Q: The target is a DUF3291 domain-containing protein from Actinomadura, possibly a single domain of it: MRIWRTHWTRGPVAAEGTVLVSVTDFTGRARDFPAIYKAGMDLRRAWPDMEGAVGLWLWASPGRRRTGSVSVWRGEADLLRFVGWKPHVAIMRRFRDRGTLVSHTWETDDFAPPTTWARAEELLTGTRRPPLTATSGGRSG

The starting design is a 63-residue minibinder: DFEEGLKYYFSKDPSLLEELEKHDVKVVYASKDFIVVRKKDGTSYTFYRPKDLKRFVDELKKQ

Where does it sit?

A: Across a helical face of the target, including E76, V83, G84, V89, M92 and R93, a loop bearing R96 and D97, and the strand from L101 to T105. Every structure and outcome here reflects a computed view of the interface, with no laboratory measurement behind it. Each variant is compared with the reference, the best design so far.

Q: What is the net effect of the binder mutations Y29→T/D33→Q?

A: A large predicted loss in binding. Y29 rests against target V83 and G84, while the shorter threonine finds no lasting partner. Neutral Q33 gives up the aspartate's salt bridge to target R93. Either loss could matter, and the starting design remains the reference.

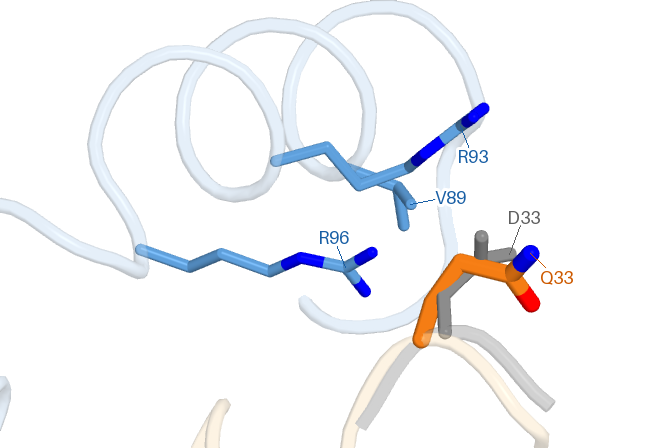
D33→Q near target V89, R93 and R96, with the old side chain gray, the new one orange and target residues blue. In every panel, a dashed line is a polar contact in that particular model; the discussion ignores those that don't recur across predictions.

Q: Does Y29→F/S44→G strengthen, weaken or preserve binding?

A: It strengthens it greatly, by this estimate, and becomes the reference. F29 covers target V83 and G84 without the hydroxyl. G44 loses serine's packing against target S103 but keeps the backbone hydrogen bond. The binder shifts, perhaps into a better fit, though no added contact explains the gain.

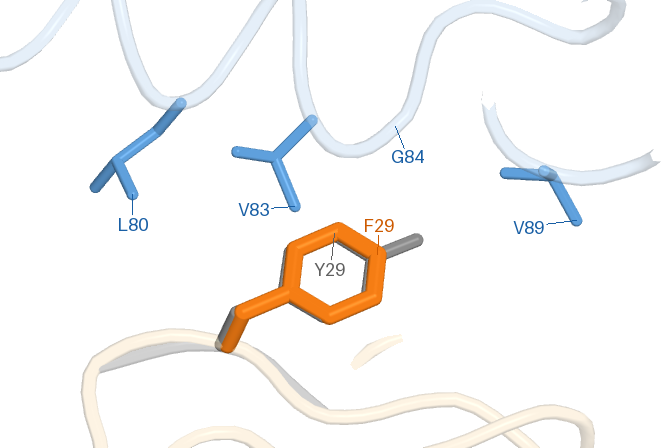
Y29→F beside target L80, V83, G84 and V89.

Q: Does V28→A/F29→Y impair binding?

A: Yes, predicted binding is impaired. V28 grazes target E76 and L80, alanine only L80. Y29 still meets target V83 and G84, but binder G42 loses a hydrogen bond to target T105. Phenylalanine may suit this nonpolar patch better, although the alanine could also be responsible.

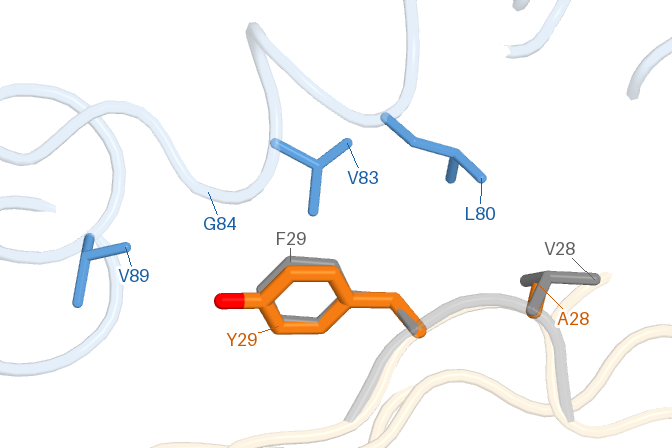
V28→A/F29→Y near target L80, V83 and G84, with the old binder overlaid on the new pose.

Q: What does G42→S/T46→S do overall?

A: It brings a large predicted loss. In the reference, G42 hydrogen-bonds to target T105 and T46 leans on target L101. The variant cannot be placed reliably, so its contacts offer no explanation.

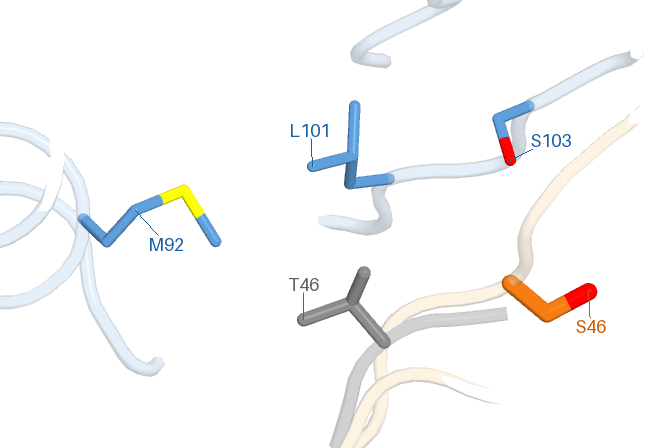
T46→S near target M92, L101 and S103, with the variant overlaid on the earlier pose.

Q: What is your best estimate for F29→V/Y45→F?

A: Much weaker predicted binding. Valine gives up the ring's contact with target V83 and G84 and only brushes L80. The binder sits differently, with F45 against target H104 where Y45 meets V102. Losing the ring at 29 is a plausible cause, but it is not isolated.

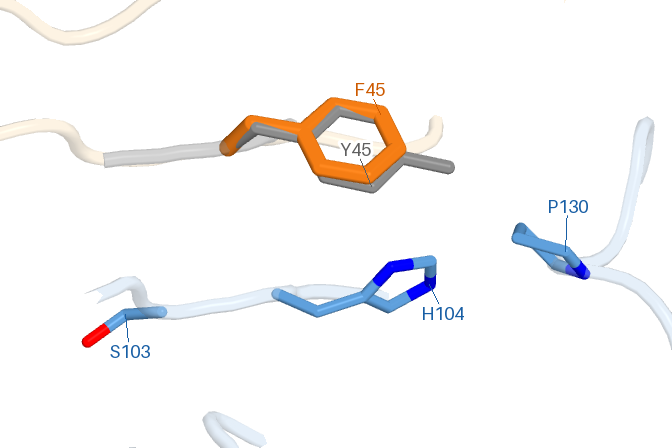
Y45→F near target S103, H104 and P130, with the old binder overlaid on the new pose.

Q: Is binding impaired by G44→T/R49→D?

A: Yes, severely, in the prediction. T44 keeps the backbone bond to target S103 and adds packing there. D49 loses arginine's salt bridge to target D97 and only skims R96. An acid probably suits the neighborhood of D97 poorly.

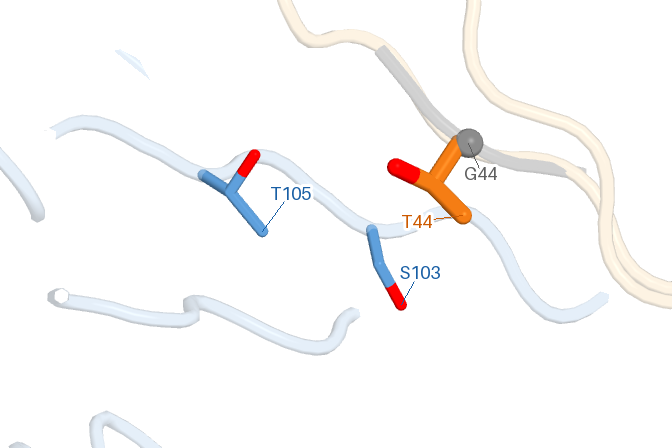
G44→T beside target S103 and T105.

Q: What is the net result of F29→Y/F34→I?

A: A large loss in modelled binding. The ring at 29 trades target V83 for L80. I34 retains target V83 and V89 but, unlike phenylalanine, misses M92, and binder Y48 loses its hydrogen bond to that residue's backbone. The reach of F34 may help seat the binder.

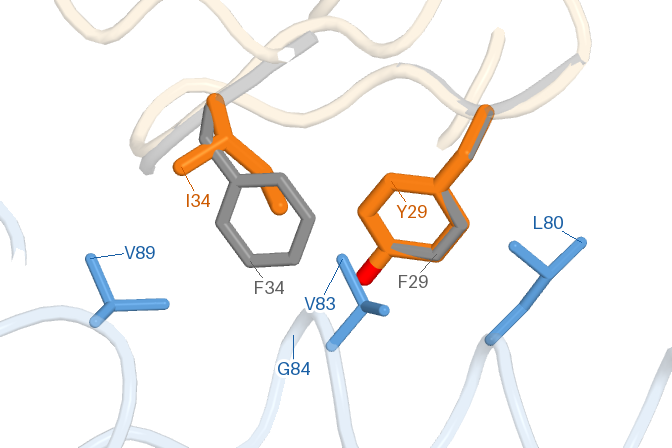
F29→Y/F34→I near target L80, V83, G84 and V89, with the old binder overlaid on the new pose.

Q: Would D33→N/R38→K strengthen, weaken or preserve binding?

A: Weaken it sharply, by this estimate. N33 replaces the salt bridge to target R93 with a hydrogen bond. K38 keeps the bridge to target E76 and adds one to E107, but binder F29 slides off target V83 and G84. The extra charge pair apparently cannot compensate.

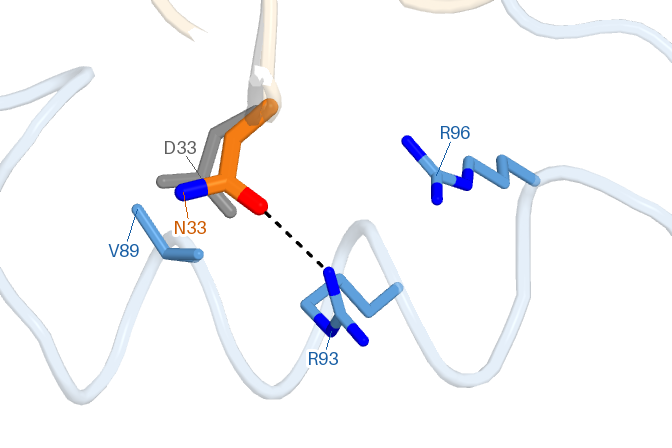
D33→N near target V89, R93 and R96, with the old binder overlaid on the new pose.

Q: Does R38→K/G44→Q harm binding?

A: Yes, predicted binding falls steeply. Lysine still pairs with target E76. Q44 reaches target E76 and T105 but loses the backbone bond to S103, while binder G42 loses its backbone pairing with target T105. This suggests that new side-chain contacts are a poor exchange for strand pairing.

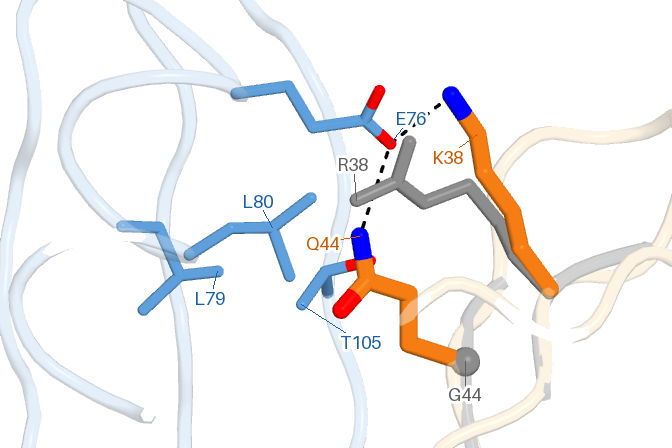
R38→K/G44→Q near target E76, L79, L80 and T105, with the old binder overlaid on the new pose.

Q: On balance, what comes of D33→E/F34→L?

A: A large predicted loss. E33 keeps the negative charge but not the salt bridge to target R93. L34 stays on target V83 and V89 but loses M92, and binder G42 lets go of target T105. Shape seems to matter even when chemical class is preserved.

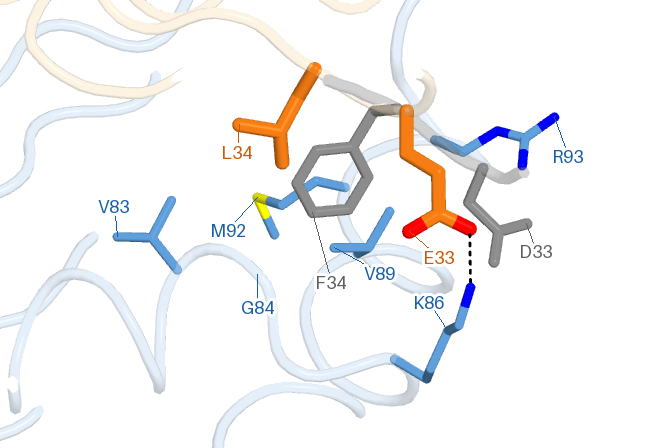
D33→E/F34→L beside target V83, V89, M92 and R93.

Q: How do you expect Y48→F/R49→S to affect binding?

A: It strengthens it, by this estimate, and both mutations join the reference. F48 loses tyrosine's hydrogen bond to target M92, but still lies against M92 and R96, and its backbone now bonds to R96. S49 gives up the salt bridge to target D97, so that bridge appears dispensable. Binder D52 also moves away from D97, possibly easing repulsion, though some losing variants share that change.

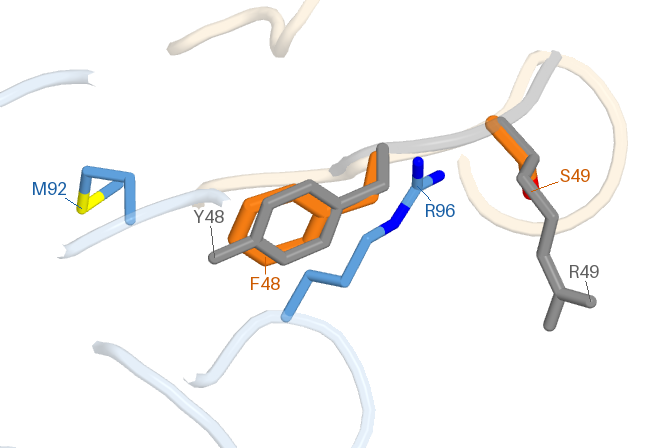
Y48→F/R49→S near target M92 and R96, with the old binder overlaid on the new pose.

Q: Does K40→Q/G42→N impair binding?

A: No, predicted binding is about the same, and the reference stays. Q40 loses only a faint contact with target T135. N42 drops a hydrogen bond to target T105 but keeps the backbone pairing, so glycine is not strictly required here.

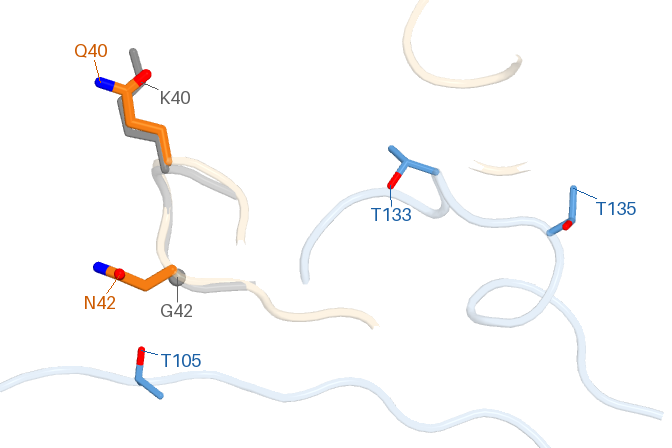
K40→Q/G42→N beside target T105, T133 and T135.

Q: What is the net effect of V28→I/D41→M?

A: A loss in predicted binding. I28 still grazes target L80 but no longer E76, and M41 loses aspartate's light contacts with target T105, P130 and P131. Such marginal contacts do not clearly explain the result.

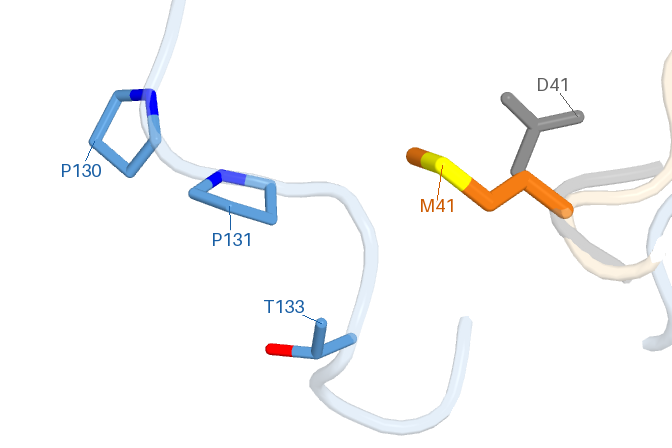
D41→M near target P130, P131 and T133.

Q: Is binding stronger, weaker or unchanged with F34→L/R38→S?

A: Far weaker, by this estimate. Leucine again misses target M92. In the reference, R38 pairs with target E76 and also touches and hydrogen-bonds to T105; the short serine does none of this. Binder D33 switches its salt bridge from target R93 to K86, suggesting a wider disturbance.

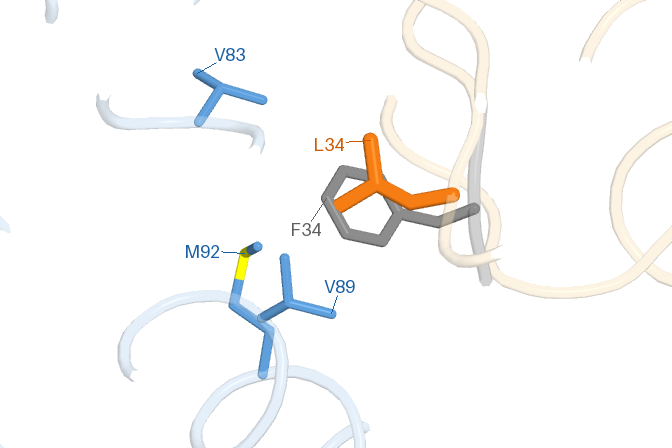
F34→L beside target V83, V89 and M92.

Q: Does binding suffer with G42→F/T43→S?

A: Yes, heavily, in the prediction. F42 keeps the backbone pairing with target T105 but loses another hydrogen bond there, as the tolerated asparagine does. S43 loses a light touch on target V102. These small changes explain little; the ring's bulk or the loss of strand-favoring threonine may be the cost.

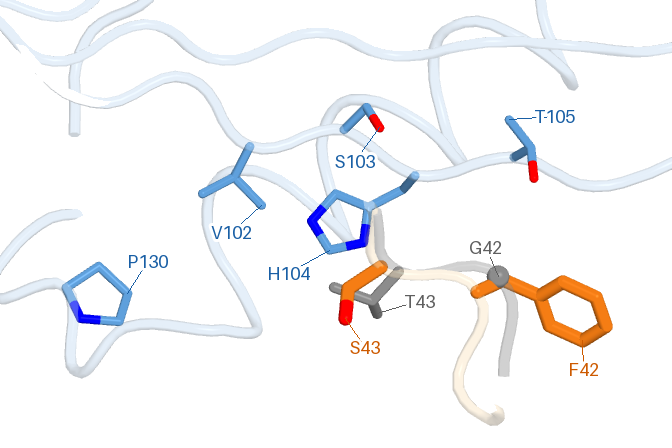
G42→F/T43→S along target V102, S103, H104 and T105.

Q: Where does V28→R/G42→N leave binding overall?

A: At a large predicted loss. R28 turns a glancing contact with target E76 into a salt bridge, but N42 leaves target T105, and binder Y45 and T46 come off target V102 and L101. Since N42 is tolerated alongside Q40, the arginine is the likelier cause, perhaps drawing the binder away from the strand.

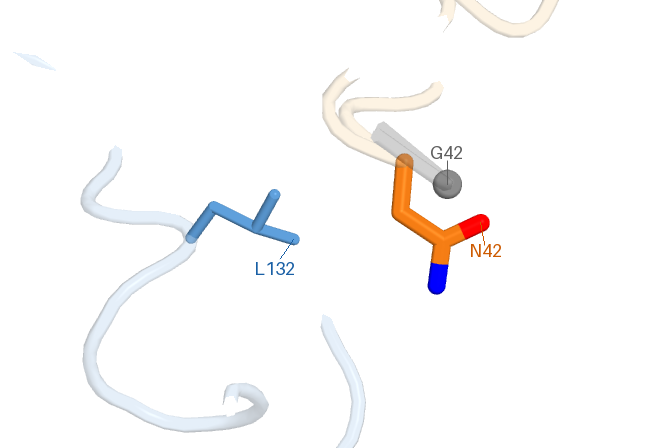
G42→N near target L132, with the old binder overlaid on the new pose.

Q: What is your estimate for V36→I/F48→W?

A: Stronger predicted binding, making this the reference. I36 just reaches target V83, where valine has no stable contact. W48 keeps the contacts with target M92 and R96 and adds a hydrogen bond to the M92 backbone, which an indole NH can donate and a phenyl ring cannot. Both mutations may contribute, and the gain comes despite binder D52 returning close to target D97.

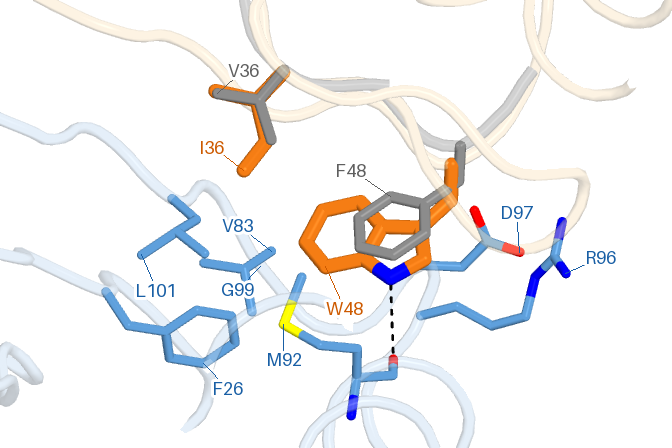
V36→I/F48→W among target F26, V83, M92, R96 and L101.

Q: Does T46→I/Q63→R impair binding?

A: Yes, modelled binding is impaired. I46 still rests on target L101 but loses the backbone bond to it, and binder D33 loses its packing against target V89 and R93. Neither residue at binder position 63 makes a lasting contact, so the isoleucine is the more likely cause.

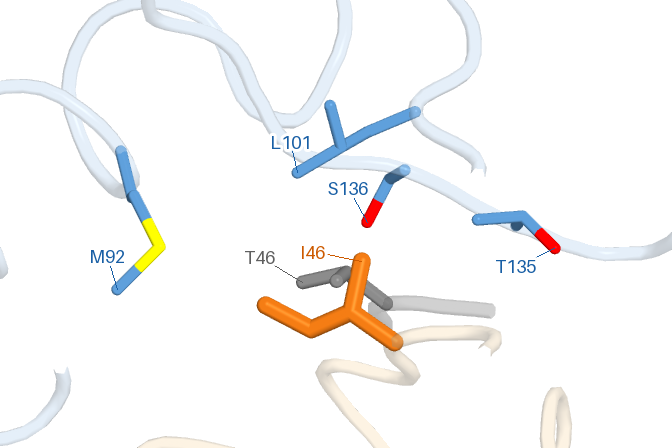
T46→I near target M92, L101, T135 and S136.

Q: Which design comes out best?

A: The one carrying Y29→F/V36→I/S44→G/Y48→W/R49→S. It is predicted to bind far better than the start, with a confidently modelled interface: DFEEGLKYYFSKDPSLLEELEKHDVKVVFASKDFIIVRKKDGTGYTFWSPKDLKRFVDELKKQ

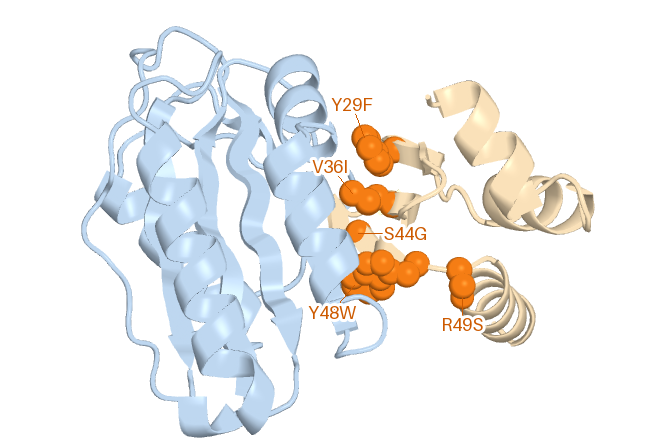
The final complex, with the target pale blue, the binder pale orange and side chains that differ from the start as orange spheres.

Q: What does this target want from a binder?

A: The predictions favor aromatic rings on its helical face: binder F29 on target V83 and G84, F34 spanning target V83, V89 and M92, and W48 against target M92 and R96. Around these, they favor binder D33 paired with target R93, and binder R38 with target E76. They also favor a strand whose backbone pairs binder G42, G44 and T46 with target T105, S103 and L101, with asparagine tolerated at 42 in one setting.

The mutations come in pairs, so individual preferences remain inferences. Still, the predictions argue against replacing the rings at binder positions 29 and 34 with aliphatic side chains, altering D33 or R38 even conservatively, enlarging 44, putting a bulky ring at 42 or an acid at 49, and gaining a side-chain contact at the expense of strand pairing.